The target was a DUF1569 domain-containing protein from Acidobacteriaceae.

Target sequence: MRNLFEAAAVEEVKRRIARLRPDSERLWGEMSPAQALAHLSAQFEMIAGRTFPPRSMPGRLFGRLAKSILMSEKPIRRNMPTDKELIVNDDRDFDTERQKLQGMIDCFAENGPAGCTKHPHSFLGPLTPEEWARLMYKHVDHHLQQFGV

Starting binder sequence: SLRAAFRAFLRFFAWWLRSAERLLRRLDRRVRRLRRASGGSAGDRARVAAAEERLFRAQNYAFENQFLLSAIIQHFRERLARLAASGGDDDDDD

Backbone model:
């Protein structure tokens, strides 16, 4: 399973982010490309210990199951039929958000396991640094697939 | 039964999605109202920025929960497909 401590995985996701455009075709959901980049950056801020989201009520019920599923060897499927739109769009600058996310990925990889928050994931509960790195690869990959890159 | 557990989970997910959507639409309406009312003062800009940040944080919470709950839906579907392929029987198939 790839994770974002691996140099090859970092290089892969950065190349894919560089191919993303403000007008990239969205394959599912309602996020704009800039909004997806900002969402991913917020996840890296949490992992760096800069934010402490409150414990999720669905996470209290299903977090252990979700963690088991996400840490399995199975790939995350594209085109899940249950993806539902939740979000109204906002005005974000695409180039700013792309640069920010690429910088945060670099910082995550450079800081390594010691740079990971000790705070539990709001949905999944406590994660090891390797589990954080696996989650973030799957999450970044999911949203890149969302836009065909 | 596995099928009954999946149906119950889908009802929970639908309820959660509706609740999240209501909150996000309320926060979005507040942002739009404050933008319209802004005269461009520093105080007005600060109020707009605070509302935008609250919406952004709520959106990120909702996106992450949706992603993780959807992974559970995929898990149930895979298990039900394996059970059907192996000739297994789920006691409750309503």
């Amino acid at each position: 399973m790839r994770n974002l401590f691996e140099a090859a995985a970092v290089e892969e996701v950065k190349r894919r982010i560089a191919r993303l455009r403000p007008d990239s075709e969205r394959l599912w959901g309602e996020m704009s490309p800039a909004q997806a980049l900002a969402h991913l950056s917020a996840q890296f801020e949490m992992i760096a210990g800069r934010t402490f989201p409150p414990r999720s009520m669905p996470g209290r019920l299903f977090g252990r199951l979700a963690k088991s599923i996400l840490m399995s060897e199975k790939p995350i499927r594209r085109n899940m039929p249950t993806d539902k739109e939740l979000i109204v769009n906002d005005d974000r600058d695409f180039d700013t958000e792309r640069q920010k996310l690429q910088g945060m990925i670099d910082c995550f990889a450079e800081n390594g396991p010691a740079g990971c928050t000790k705070h539990p994931h709001s949905f999944l509960g406590p994660l090891t640094p390797e589990e954080w790195a696996r989650l973030m690869y799957k999450h970044v990959d999911h949203h890149l697939q969302q836009f065909g890159v | 039964s596995l099928r009954a557990a999946f149906r119950a989970f889908l009802r929970f997910f639908a309820w959660w999605l509706r609740s999240a959507e209501r909150l996000l639409r309320r926060l979005d309406r507040r942002v739009r109202r404050l933008r319209r009312a802004s005269g461009g003062s520093a105080g007005d800009r600060a109020r707009v920025a605070a509302a935008e940040e609250r919406l952004f944080r709520a959106q990120n919470y909702a996106f992450e929960n949706q992603f993780l709950l959807s992974a559970i839906i995929q898990h149930f579907r895979e298990r039900l497909a394996r059970l059907a392929a192996s000739g297994g029987d789920d006691d409750d198939d309503d």

All structures and effects on binding described here were computed, not measured.

## Mutant 1

The binder mutations E64A and Q74D, both in helix 2, caused a large predicted loss relative to the starting design. Alanine gave up the glutamate's hydrogen bond and packing with target H121, while D74 formed a salt bridge with target R77. The two effects could not be separated.

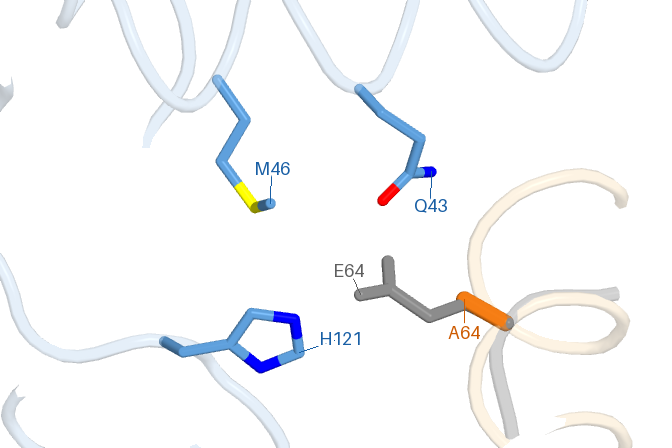
E64A beside target Q43, M46 and H121, with the old side chain gray, the new one orange and target residues blue. Throughout, dashed lines are the polar contacts of just the one model drawn; the text counts only contacts that most of the models share.

## Mutant 2

N60V, E64S and E78A together ranked level with the starting design, which remained the current lead. Valine traded a hydrogen bond to target H39 for packing against A42, serine lost the bond to target H121, and alanine removed salt bridges to target K74 and R77. These polar contacts therefore appeared dispensable, at least in this combination.

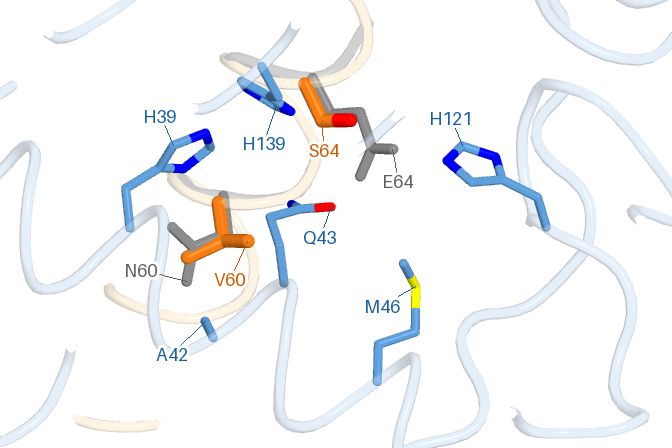
E64S and N60V near target H39, A42 and H121.

## Mutant 3

The Y61F/F63L/E64P mutant underperformed in silico. The binder shifted: F61 lay against target P53 instead of S56, L63 lost the phenylalanine's contacts with target M31, H39 and I87, and P64 met target F123 instead of H121. Proline may also have strained helix 2.

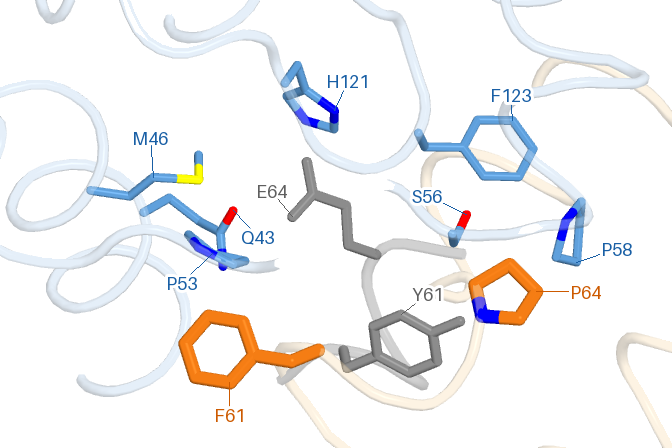
Y61F and E64P with target P53, S56, H121 and F123.

## Mutant 4

Combining D28G, Q59M and E78K was expected to reduce affinity sharply. In the current lead, these positions contacted target V88, I87 and the K74/R77 pair, respectively, but the mutant could not be placed reliably. Glycine may have loosened helix 1, and lysine may have repelled the basic pair.

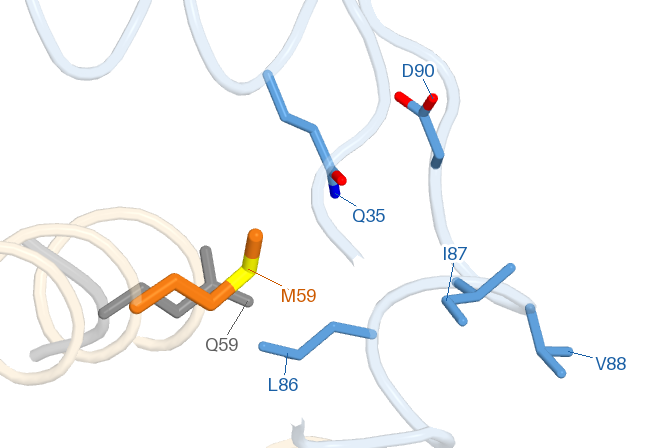
Q59M beside target L86, I87 and V88.

## Mutant 5

L55I, Q74K and E78T left predicted binding essentially unchanged. Isoleucine packed more closely against target V88, binder position 74 stayed peripheral, and threonine gave up the salt bridges to target K74 and R77. A neutral residue at binder position 78 again seemed acceptable.

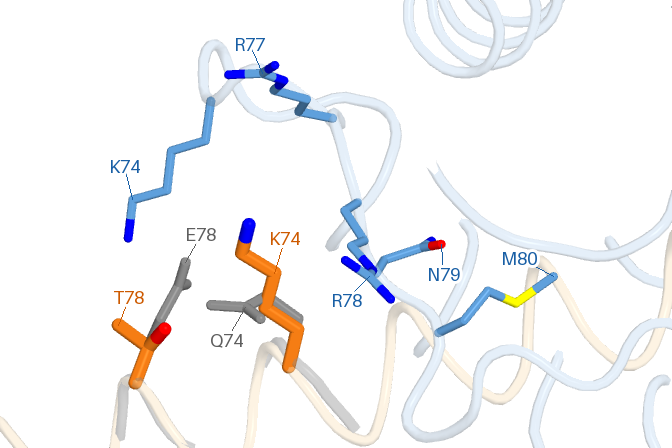
Q74K and E78T near target K74, R77 and N79.

## Mutant 6

The N60S/E64L/S70N mutant outperformed the starting design in silico and became the current lead. Binder S60 hydrogen-bonded to target Q43 as well as H39. L64 replaced a polar bond to target H121 with packing against both Q43 and H121. N70 reached a target loop that serine had only grazed, contacting N79 and bonding to the M80 backbone. Any of the three could have contributed.

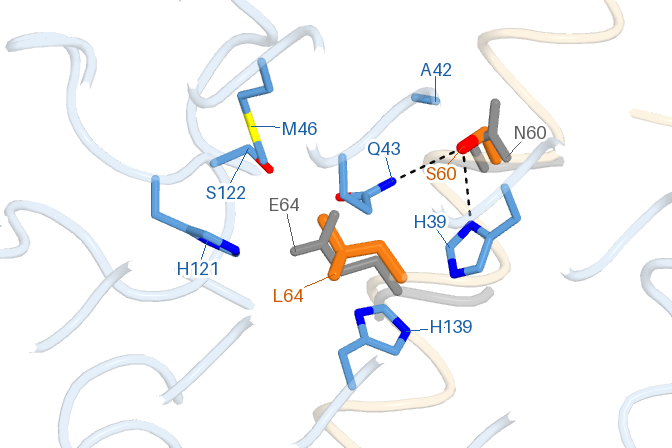
E64L and N60S with target H39, Q43 and H121.

## Mutant 7

With F63T and N70Q, the binder was predicted to bind worse than the new lead. Threonine still touched target M31 and H39 but no longer reached L86 or I87. Glutamine lost the contacts with target N79 and M80, perhaps because its extra methylene misplaced the amide.

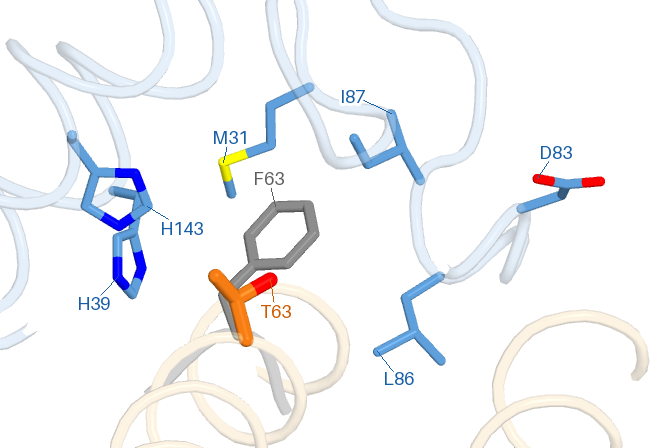
F63T among target M31, H39, L86 and I87.

## Mutant 8

Y61L and N65D produced a predicted gain and were carried forward into the current lead. Leucine rested against target P53, as tyrosine had. Aspartate kept the packing with target F123 and restored a hydrogen bond to target S56 that the previous lead lacked. A carboxylate may suit that hydroxyl better than an amide, although neither mutation was tested alone.

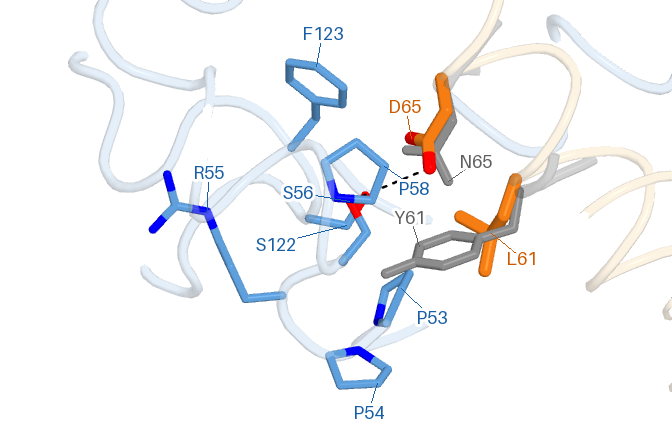
Y61L and N65D near target P53, S56 and F123.

## Mutant 9

The S60A/F63Y/L69V combination ranked worse than the current lead. Alanine lost the hydrogen bonds to target H39 and Q43, tyrosine exchanged target H39 for T82, and the shorter valine retained target F123 but not P58. Weaker engagement of target H39 from two positions was one plausible cause.

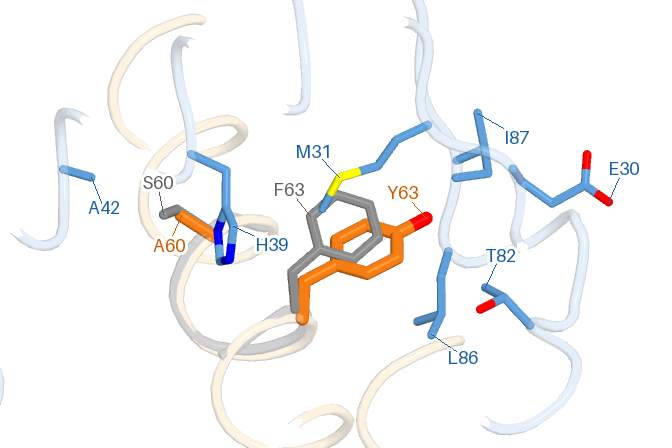
F63Y and S60A with target M31, H39, T82 and L86.

## Mutant 10

F56Y with L69T gave a predicted loss. Tyrosine preserved the packing against target A38, A42 and R92 and added a hydrogen bond to the A38 backbone. Threonine lost hold of target P58 and F123, suggesting that this nonpolar patch needed a larger hydrophobic partner.

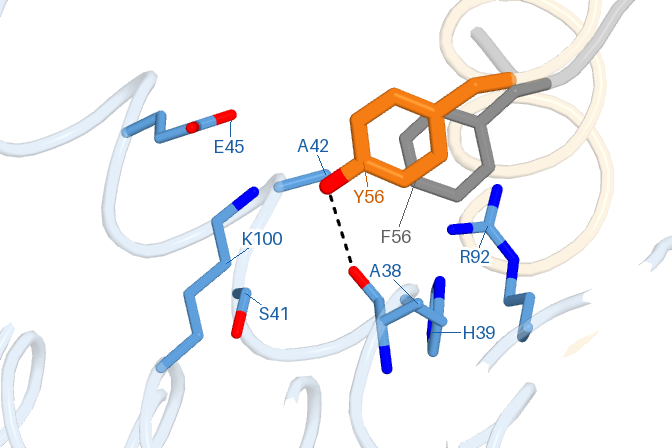
F56Y beside target A38, A42 and R92.

## Mutant 11

F12G, Q59N and S60T were together expected to reduce affinity. Glycine removed the helix 1 ring that had covered target M57, P58, L61 and F62. The shorter asparagine lost the bond to the target L86 backbone, and threonine leaned on target A42 instead of bonding to H39 and Q43.

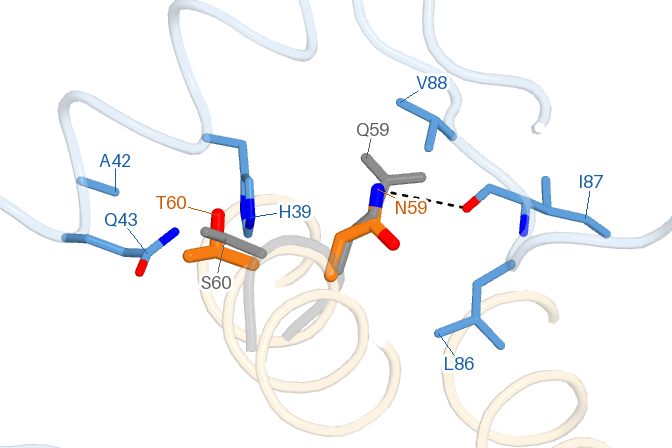
Q59N and S60T near target H39, A42, Q43 and L86.

## Mutant 12

The F63W/L68M mutant ranked about even with the current lead and was not kept. Tryptophan lost target I87 but gained Q35 and a bond to the L86 backbone. Methionine retained target L70, F123 and L124 and also reached L135. Both sites seemed to accommodate longer side chains.

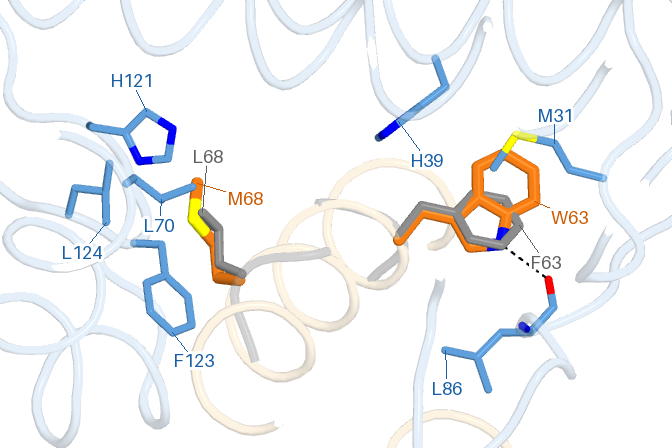
F63W and L68M with target M31, H39, L70, L86 and F123.

## Mutant 13

Pairing L68M with Q74L brought neither a predicted gain nor a loss. Methionine again reached target L135, whereas leucine could not reproduce the glutamine's hydrogen bonds to the backbone of target P75 and R77. Those bonds either mattered little or were compensated.

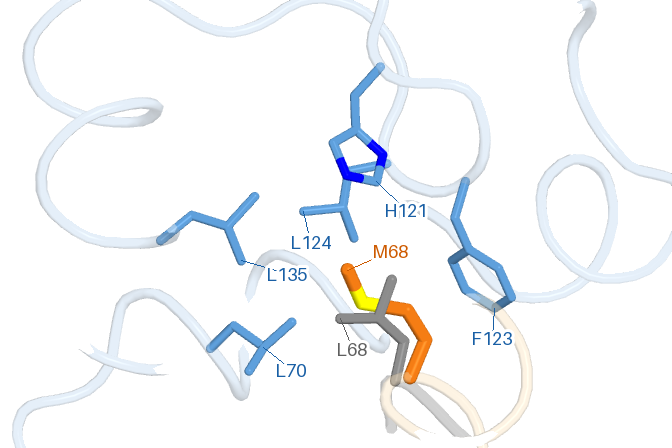
L68M among target L70, F123, L124 and L135.

## Mutant 14

With F67S and H75I, the binder underperformed severely in silico. No dependable complex was modelled. In the current lead, binder F67 had packed among target L70, I76, H139 and H142, and binder H75 against target I69. Replacing the large ring with serine probably left a gap, but H75I could also have been responsible.

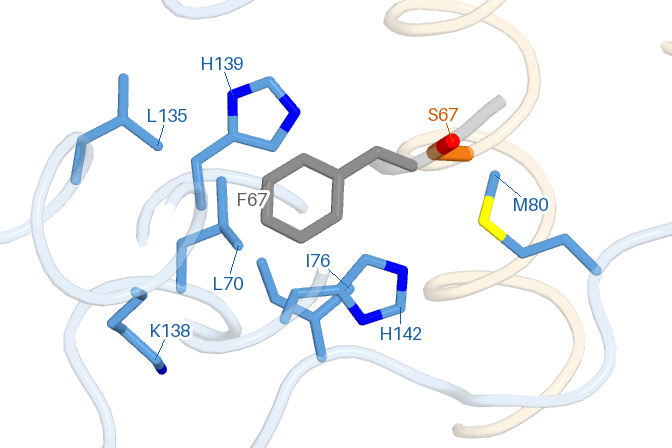
F67S with target L70, I76, H139 and H142.

## Mutant 15

L68F and L69I were predicted to leave binding about the same. Phenylalanine added target A66, H121 and L135 to the leucine's contacts, without evident benefit. Isoleucine held both target P58 and F123, which valine and threonine had failed to do.

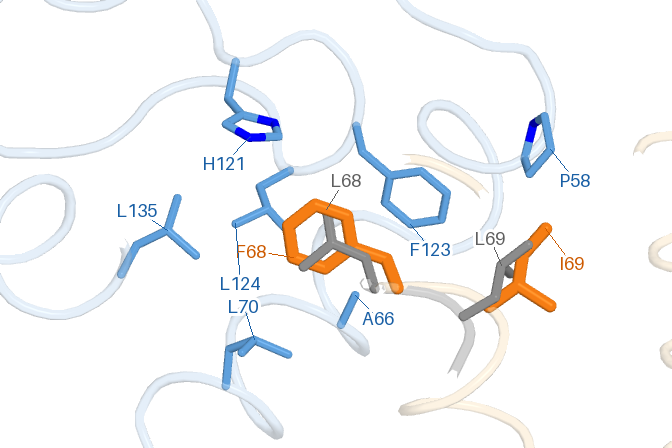
L68F and L69I near target P58, A66, F123 and L135.

## Mutant 16

The F56Y/L64Y mutant was predicted to bind worse. Binder Y56 again bonded to the target A38 backbone. Y64 kept the leucine's partners, hydrogen-bonded to target H121 and extended to H39, M46, L135 and H139. These richer contacts did not explain the loss.

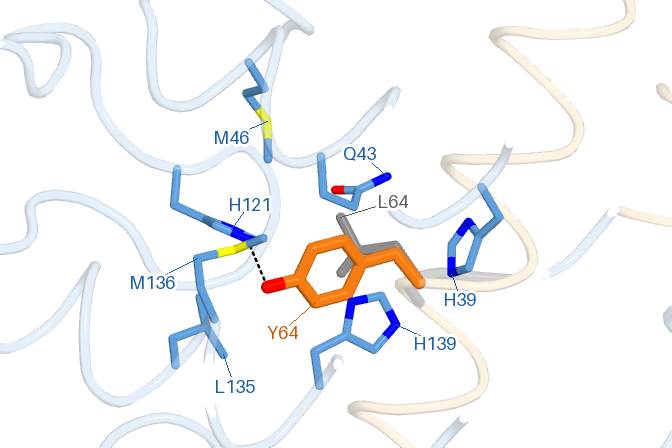
L64Y among target H39, Q43, M46, H121 and H139.

## Mutant 17

L55E and H75F led to a large predicted loss. Binder L55 and H75 had contacted target V88 and I69, respectively, and the mutant had no reliable binding mode. A charge beside the valine may have been unfavorable, or phenylalanine may have been a poor substitute for histidine.

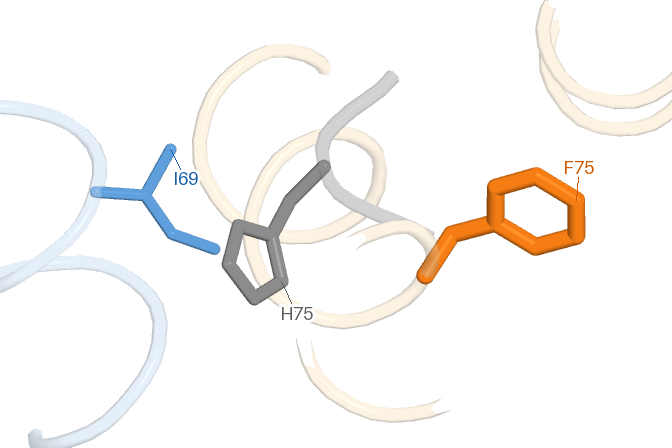
H75F beside target I69, with the mutant overlaid on the earlier design's pose.

## Mutant 18

F63L with L64D ranked worse than the current lead. Leucine kept target M31, H39 and L86 but lost I87. Aspartate bonded to target H121 and lay against Q43 and H139, where shielding its charge from water may have been costly.

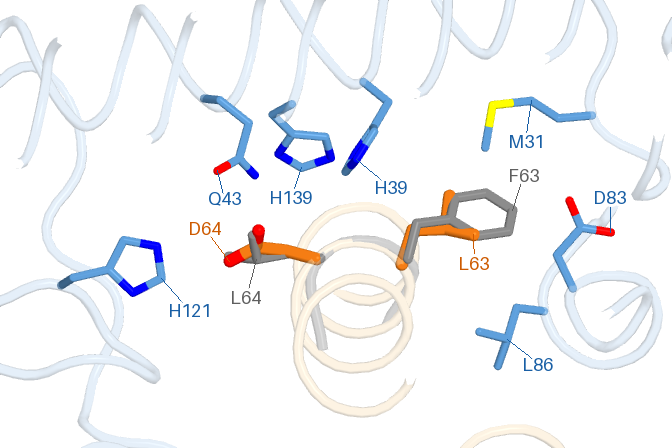
F63L and L64D with target M31, H39, Q43 and H121.

## Final design and target preferences

Mutant 8 was the best design overall and ranked far better than the start in silico. It carried N60S, Y61L, E64L, N65D and S70N, all in helix 2.

Final binder sequence: SLRAAFRAFLRFFAWWLRSAERLLRRLDRRVRRLRRASGGSAGDRARVAAAEERLFRAQSLAFLDQFLLNAIIQHFRERLARLAASGGDDDDDD

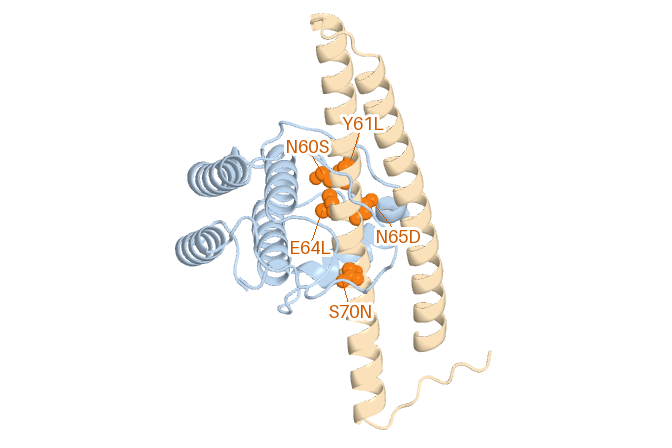
The final complex, with the target pale blue, the binder pale orange and side chains that differ from the start shown as orange spheres.

The predictions favored a largely hydrophobic face on binder helix 2. F56 lay against target A38, A42 and R92; F63 against target M31, H39, L86 and I87; L64 against target Q43 and H121; and F67 against target L70, I76, H139 and H142. Binder I72 and, from helix 1, F12 covered the patch around target F62. Binder position 63 tolerated tryptophan, 68 accepted leucine, methionine or phenylalanine, and 69 accepted leucine or isoleucine.

Around this face, the favored polar side chains were those that reached specific partners: binder S60 to target H39 and Q43, D65 to target S56, and Q59 and N70 to the backbones of target L86 and M80. The polar contacts of binder Q74 and E78 appeared optional.

The predictions disfavored mutants that shrank binder F12, F63, F67 or L69, replaced H75, placed tyrosine at 56, 63 or 64, introduced an acid at 55, 64 or 74 or lysine at 78, or put glycine or proline in a helix. Because every mutant combined mutations, these preferences remained inferences, and additional contacts alone did not ensure a predicted gain.